Designing a minibinder for a mitochondrial pyruvate carrier

How does a small protein grip a surface that is mostly hydrocarbon, broken by a few polar and charged groups? It must fit the greasy parts without leaving polar ones stranded. That is the problem posed by the mitochondrial pyruvate carrier of Euplotes crassus. Every structure and binding effect here is computed by a predictive model's scoring of the interface, and none is measured.

Target: MSSRLKLLLTTHFWAPVGVLGIAVSGLELLYLKPSHHNMNLAIGFTIASPLMAIHAVSIRPRNFFLCAVWVLNCGVYGFLARDSAKQLKVVREEQQKIALKYFK

Starting binder, with two helices: SKIINKIFLIIKIKNTKMLLKEYEEAKEELDHDHDHDHDHLEEEIKDLKAQLEQNLLQLAALIIVFKNQ

Modelled complex:
Amino acid sequence: MSSRLKLLLTTHFWAPVGVLGIAVSGLELLYLKPSHHNMNLAIGFTIASPLMAIHAVSIRPRNFFLCAVWVLNCGVYGFLARDSAKQLKVVREEQQKIALKYFK
Amino acid sequence: SKIINKIFLIIKIKNTKMLLKEYEEAKEELDHDHDHDHDHLEEEIKDLKAQLEQNLLQLAALIIVFKNQ
Repeated sequence: MSSRLKLLLTTHFWAPVGVLGIAVSGLELLYLKPSHHNMNLAIGFTIASPLMAIHAVSIRPRNFFLCAVWVLNCGVYGFLARDSAKQLKVVREEQQKIALKYFK
Repeated sequence: SKIINKIFLIIKIKNTKMLLKEYEEAKEELDHDHDHDHDHLEEEIKDLKAQLEQNLLQLAALIIVFKNQ
């Protein structure tokens, strides 16, 4: 009884911490390790994060802080996906310029 | 960082194991069918299952992030 309540309070408190770790890893990729971008990962988390946010307020006890952290995660990985697409476009254009120079 | 993500992964695994244990115990309590709060116990099991699902999905996401580093 009291141990079950204690367990629920412990897991409720720690639930947002894991998602914060995911968001911090996304910020690390965005600013510190831009060459390690994974566009598929970024798109996947951008799509999944809003669904997880809805899930967080659909369960009992509802965790609005967890919802907010998932929304933050969506923004981080959305921005990461945009930067990955920009970097890929720049790389492809440089490769095409190099290929044209050496082939003709 | 990789160290920070490893710490979060360990914490998430521990919390997930605790939730799984509580879920299994609640199901065993339901099987005995001795309590007047049978509907309350079923609702509690549903809530535990939902929290377990959230934790499992977070664990999967943490593993994916860890492998990408």

Edits are always to the binder. Each variant is compared with the baseline, the best design so far, which initially is the starting binder.

Problem. How does a variant with Ile11Lys, Glu53Pro and Leu62Lys fare?

Solution. It ranks worse, with no reliable pose. Binder Ile11 and Leu62 originally rest on target Trp14 and Ile22. Lysines probably suit these greasy neighbours poorly, and proline may disrupt the binder's second helix.

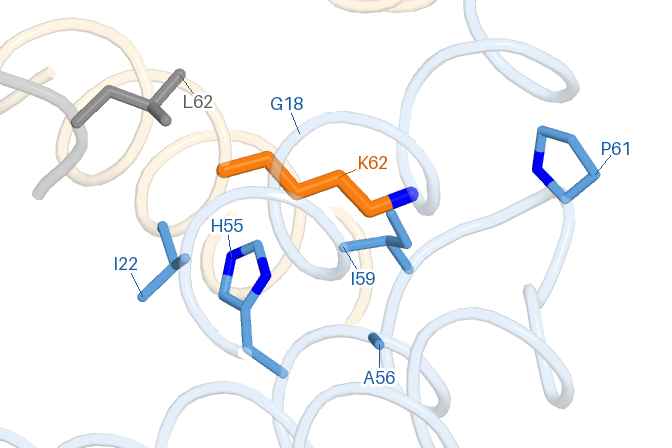
Leu62Lys overlaid on the baseline pose near target Gly18 and Ile22, with the old side chain gray, the new orange and the target blue. Each close-up shows one of several predicted models, with close polar atoms joined by dashes; a bond that most other predictions lack is treated as absent in the text.

Problem. What about Ser1Asp, Glu22Asp and Ala50His?

Solution. The variant scores below the baseline and cannot be placed confidently. Shorter aspartate may miss the salt bridge from binder Glu22 to target Arg4, while histidine may crowd target Ile59, where alanine fits.

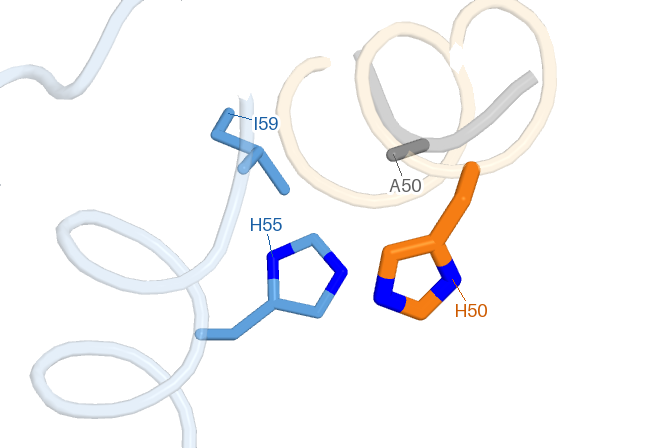
Ala50His overlaid on the baseline pose, with target His55 and Ile59.

Problem. What do Met18Pro, Glu22Ser and Glu44Arg do?

Solution. Predicted binding is weaker, and the pose uncertain. Two acidic partners of target Arg4 disappear, one becoming a like charge. Proline may also bend the first helix where methionine meets target Leu7.

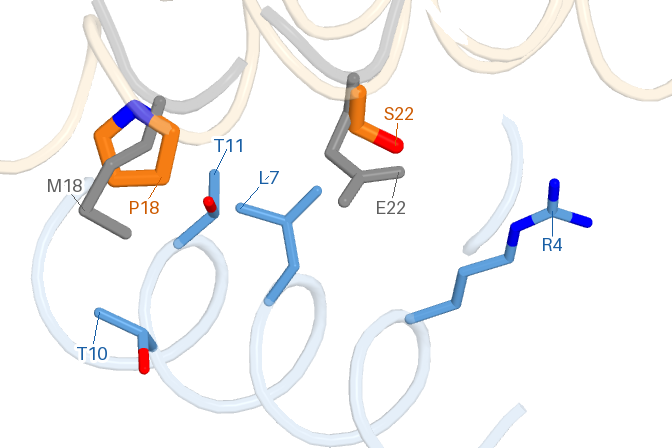
Met18Pro and Glu22Ser beside target Arg4 and Leu7.

Problem. Where do Phe8Ile, Glu22Leu and Ala50Ile rank?

Solution. Lower, with no dependable pose. Leucine cannot form a salt bridge to target Arg4. The isoleucines replace a flat ring on target Val17 and Gly21 and a small methyl on target Ile59, so shape may also matter.

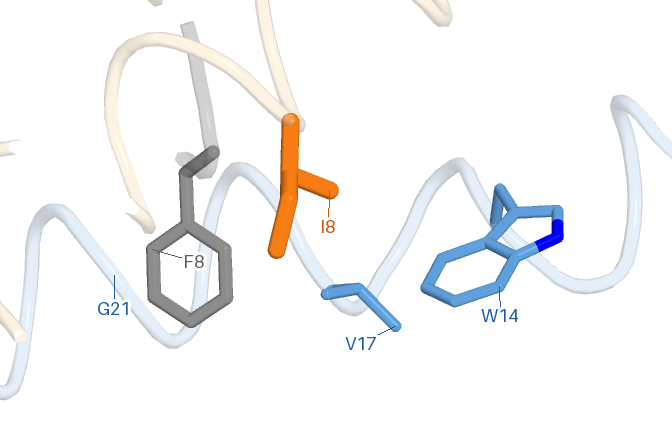
Phe8Ile overlaid on the baseline pose, with target Val17 and Gly21.

Problem. How do Glu43Ile, Leu48Arg and Ala61Lys compare?

Solution. They are inferior by the score, leaving the placement unresolved. Binder positions 43 and 48 have little target contact to lose, but Ala61 sits against target Phe45, where burying a lysine is probably costly.

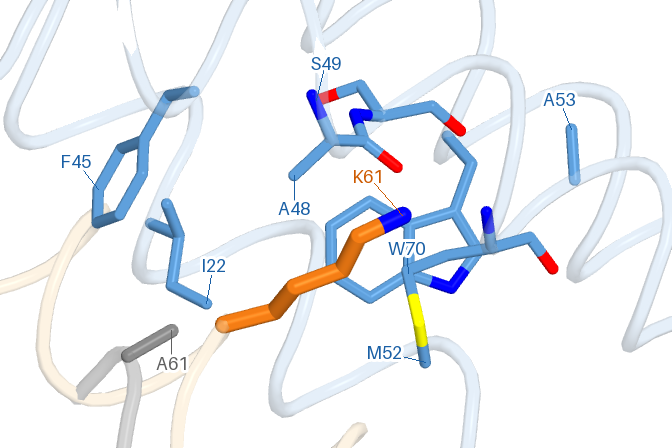
Ala61Lys overlaid on the baseline pose, with target Phe45 and Met52.

Problem. What follows from Asn5Asp, Asn15Leu and Glu29Leu?

Solution. This variant ranks worse and has no trustworthy pose. The original residues respectively hydrogen-bond to target Ser25, touch Thr11 and pair with Arg4. Disturbing these polar contacts may be responsible.

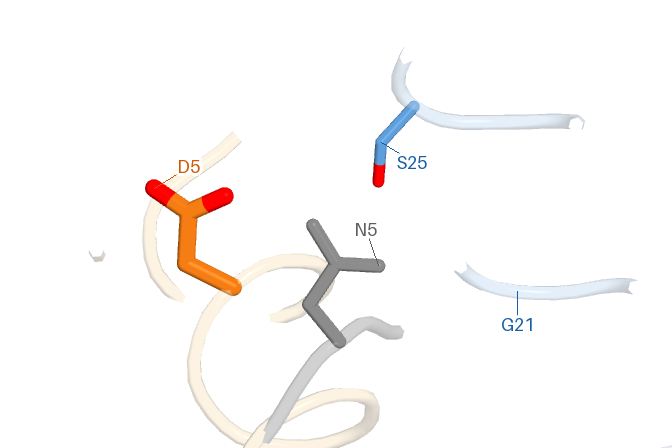
Asn5Asp overlaid on the baseline pose, with target Gly21 and Ser25.

Problem. What happens with Leu9Ile, Lys12Asn and Glu22Leu?

Solution. The score is about level, so the baseline stays. Binder Leu22 trades the salt bridge for packing on target Arg4, Leu7 and Leu8, while binder Gln51 and Gln54 lose hydrogen bonds. The other edited positions make no steady contact. That salt bridge therefore seems replaceable.

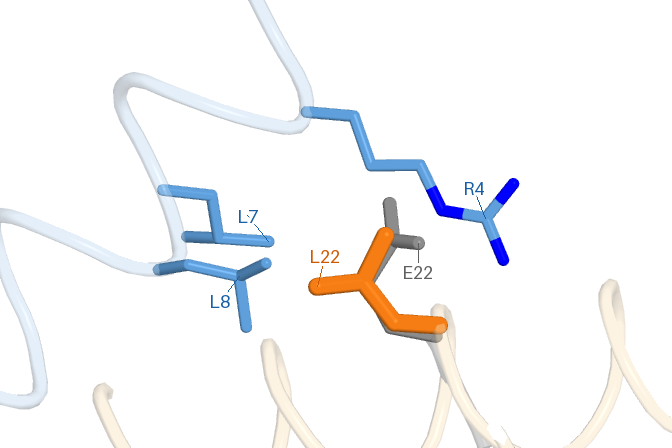
Glu22Leu beside target Arg4, Leu7 and Leu8.

Problem. How do Glu44Tyr, Ala50Gly and Gln51Leu fare?

Solution. They score far above the baseline, and this variant replaces it. Binder Tyr44 exchanges a salt bridge with target Arg4 for packing on Arg4 and Leu8. Binder Leu51 gives up a hydrogen bond to the target Arg60 backbone and nestles against Leu8, Thr11 and His12. Binder Gly50 eases off target Ile59, and binder Glu53 gains a hydrogen bond to target His55. Covering the target's greasy Leu8 plausibly helps, though no edit is isolated.

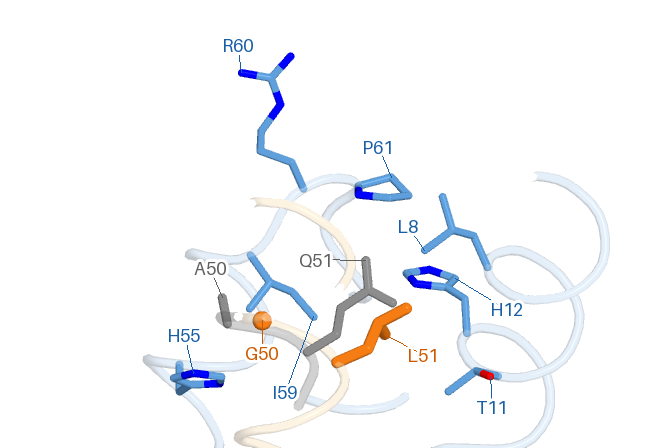
Gln51Leu and Ala50Gly with target Leu8, Thr11, His12 and Ile59.

Problem. On this new baseline, what do Glu29Gln, Glu53Arg and Leu57Arg do?

Solution. Predicted binding is far weaker, without a credible pose. Glutamine removes a charge paired with target Arg4. The arginines replace the hydrogen-bonding glutamate at target His55 and the leucine on target Met52, probably an unwelcome site for charge.

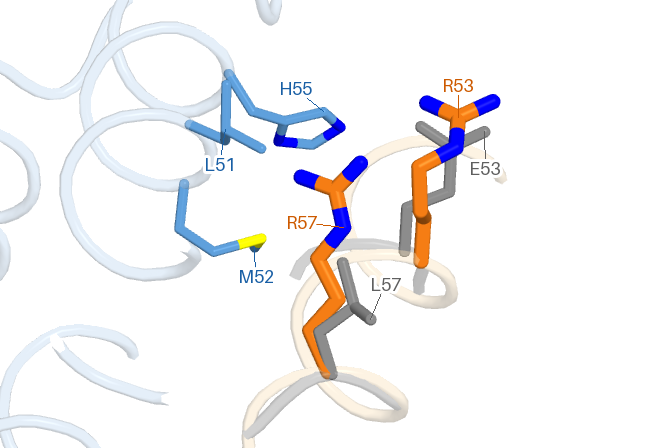
Leu57Arg and Glu53Arg overlaid on the baseline pose, with target Met52 and His55.

Problem. What about Glu29Ala, Gly50Ala and Asn68Leu?

Solution. The variant ranks far lower and has no settled placement. Alanine at 29 cannot pair with target Arg4, nor can leucine at 68 hydrogen-bond to target Asn38. Either loss, or the restored methyl at 50, could contribute.

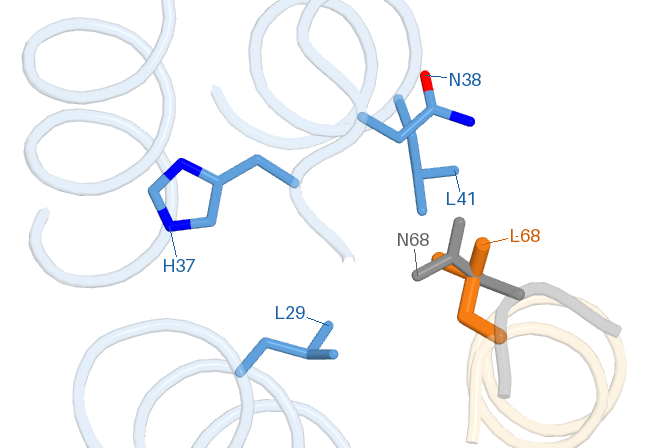
Asn68Leu beside target Asn38 and Leu41.

Problem. Where do Glu53Tyr, Leu57Met and Gln58Glu stand?

Solution. Far below the baseline by score. Binder Tyr53 touches target His55 without the hydrogen bond, while Met57 keeps contact with target Met52. Binder Glu58 loses glutamine's contact with target Trp70 and its hydrogen bond to the Ala15 backbone. A carboxylate cannot donate that bond, which may explain part of the drop.

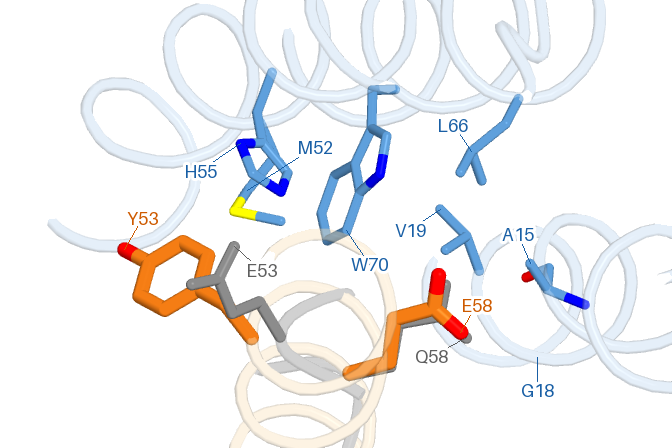
Gln58Glu and Glu53Tyr with target Ala15, His55 and Trp70.

Problem. What comes of Ser1Tyr, Glu22Arg and Glu53Tyr?

Solution. The variant is far inferior by the score, its pose unresolved. Arginine would repel target Arg4, which glutamate attracts, and tyrosine again replaces the hydrogen-bond partner of target His55. Binder Ser1 bonds to target Glu28 through its backbone, so that edit is harder to interpret.

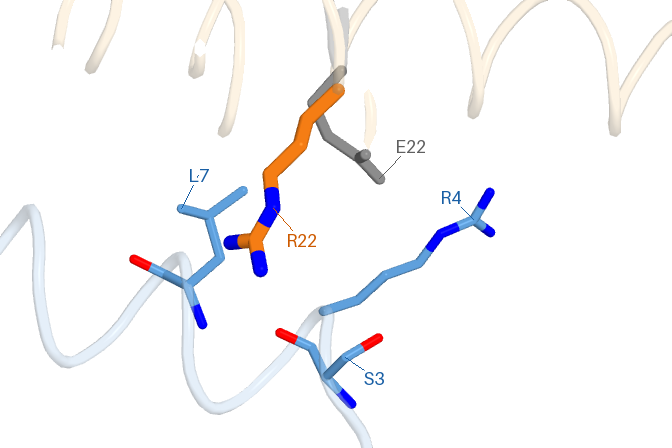
Glu22Arg overlaid on the baseline pose, with target Arg4 and Leu7.

Problem. How do Ser1His, Leu19Gln and Tyr44Lys compare?

Solution. They rank far worse, and no convincing pose emerges. Binder Leu19 covers target Leu7 and Thr11, and binder Tyr44 covers target Arg4 and Leu8. Polar replacements probably pack poorly here, with lysine adding repulsion.

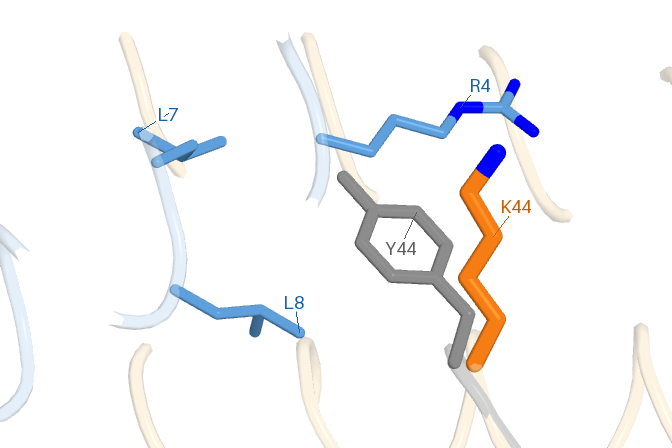
Tyr44Lys overlaid on the baseline pose, with target Arg4 and Leu8.

Problem. What do Phe8Tyr, Ala26Glu and Glu53Asp bring?

Solution. Weaker predicted binding. Binder Tyr8 keeps target Val17 and adds Gly21. Binder Glu26 gains a salt bridge to target Arg4, but binder Glu22 loses its own. Asp53 only grazes target His55, apparently too short for the hydrogen bond, and packing on target Leu8 thins.

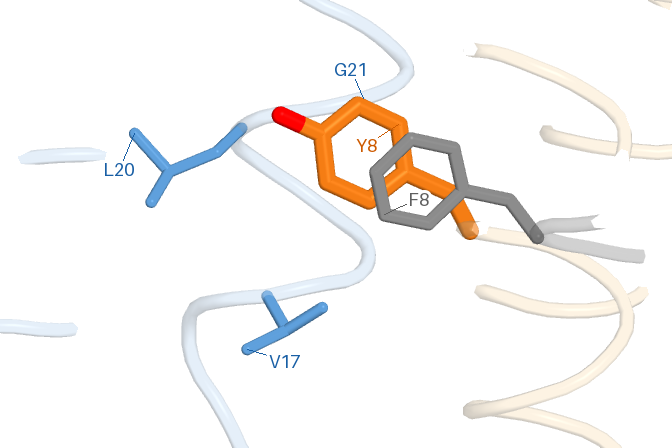
Phe8Tyr beside target Val17 and Gly21.

Problem. And Phe8Tyr with Leu19Met and Gln69Val?

Solution. This variant ranks lower. Binder Tyr8 stays on target Val17, and Val69 gains packing on target Ser25, Glu28 and Leu29. However, binder Met19 loses target Leu7, and binder Asn68 loses its bond to target Asn38. The contacts do not clearly explain why the losses prevail.

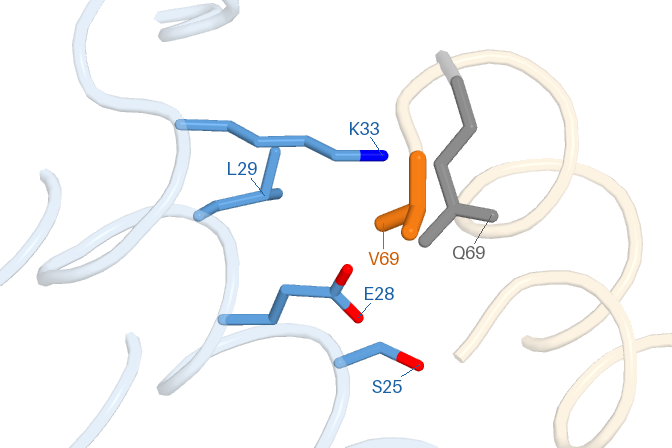
Gln69Val with target Ser25, Glu28, Leu29 and Lys33.

Problem. How do Asp47Thr, Leu57Ala and Leu62Glu fare?

Solution. They score far below the baseline, with the pose in doubt. The original residues lie against target Leu8, Met52 and Ile22, respectively. Alanine probably leaves a gap, and glutamate puts charge against hydrocarbon.

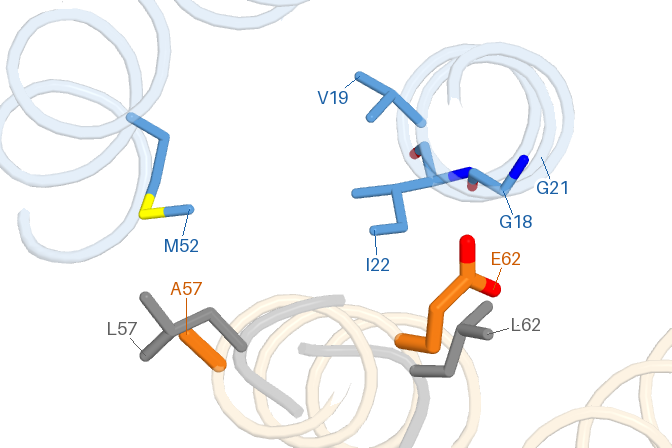
Leu57Ala and Leu62Glu overlaid on the baseline pose, with target Ile22 and Met52.

Problem. What happens with Glu22Asp, Leu48Phe and Gln54Glu?

Solution. Predicted binding is far weaker, and placement unreliable. Binder Gln54 hydrogen-bonds to target His55, Trp70 and the Met52 backbone, a network glutamate probably cannot sustain without the amide's donor. The shorter acid by target Arg4 and the bulkier ring by target Leu8 may also contribute.

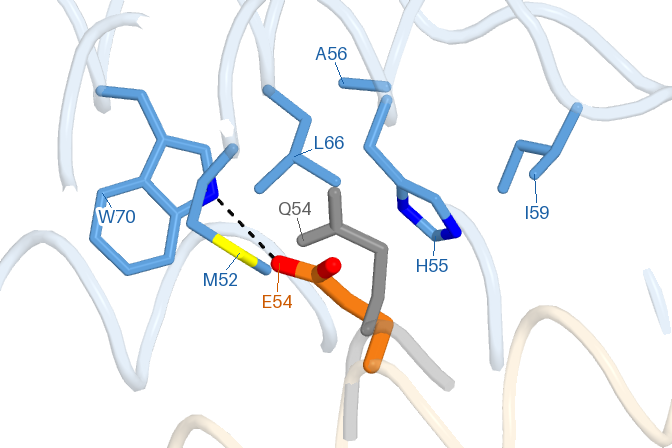
Gln54Glu with target Met52, His55 and Trp70.

Problem. Where do Met18Ile, Leu51Met and Ala61Phe rank?

Solution. Higher, making this variant the baseline. Where alanine touches only target Ile22 and Phe45, binder Phe61 also reaches Ala48, Met52 and Trp70, apparently filling a hydrophobic hollow. Binder Met51 keeps leucine's contacts and adds target Pro61, while binder Ile18 largely leaves target Leu7. Fuller packing is the likely reason, though the credit cannot be divided.

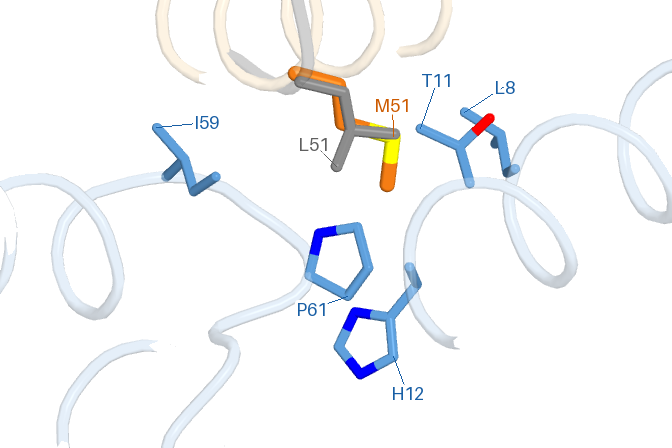
Leu51Met with target Leu8, Thr11, His12 and Pro61.

Problem. What do Lys12Ile, Gln58His and Val65Ile do?

Solution. The ranking is essentially unchanged, so the baseline stays. Binder Ile12 packs against target Ala15 and Gly18, Ile65 adds target Ile22 and Ser25, and His58 adds target Leu66. Hydrogen bonds from binder positions 58 and 53 to target Ala15 and His55 disappear, perhaps cancelling those gains.

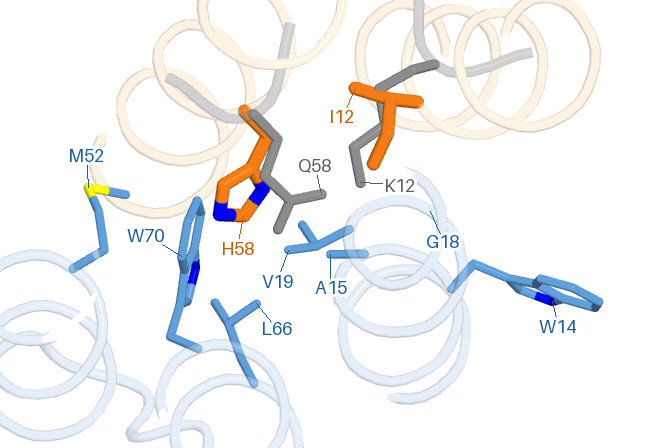
Gln58His and Lys12Ile with target Ala15, Gly18, Leu66 and Trp70.

The best design carries Met18Ile, Glu44Tyr, Ala50Gly, Gln51Met and Ala61Phe relative to the start. It ranks far better than the starting binder and has a confidently predicted interface.

Final binder: SKIINKIFLIIKIKNTKILLKEYEEAKEELDHDHDHDHDHLEEYIKDLKGMLEQNLLQLAFLIIVFKNQ

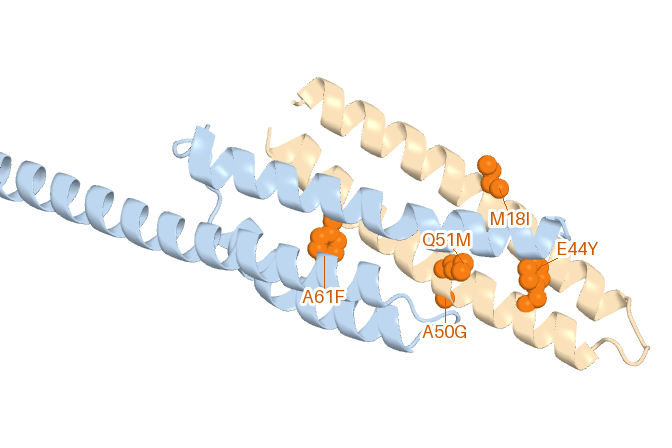
The final complex, with the target pale blue, the binder pale orange and the changed side chains as orange spheres.

What does this target want? The predictions favor an interface carried mainly by the binder's second helix: tyrosine at 44 over target Arg4 and Leu8, leucine or methionine at 51 by target Thr11 and His12, and phenylalanine at 61 among target Phe45, Met52 and Trp70. Hydrophobic residues at binder positions 57, 62, 64 and 65 extend the packing, with Phe8 and Leu19 contributing from the first helix.

They also favor keeping well-placed polar groups: binder Glu53 and Gln54 at target His55, binder Gln58 at the target Ala15 backbone, binder Asn68 at target Asn38, and binder Glu22 and Glu29 at target Arg4, although leucine at 22 and histidine at 58 appear tolerable.

They disfavor charge at binder positions 57, 61 and 62, acids at 54 and 58, positive residues facing target Arg4, and proline within the helices. Because every variant combines edits, each of these preferences remains an inference.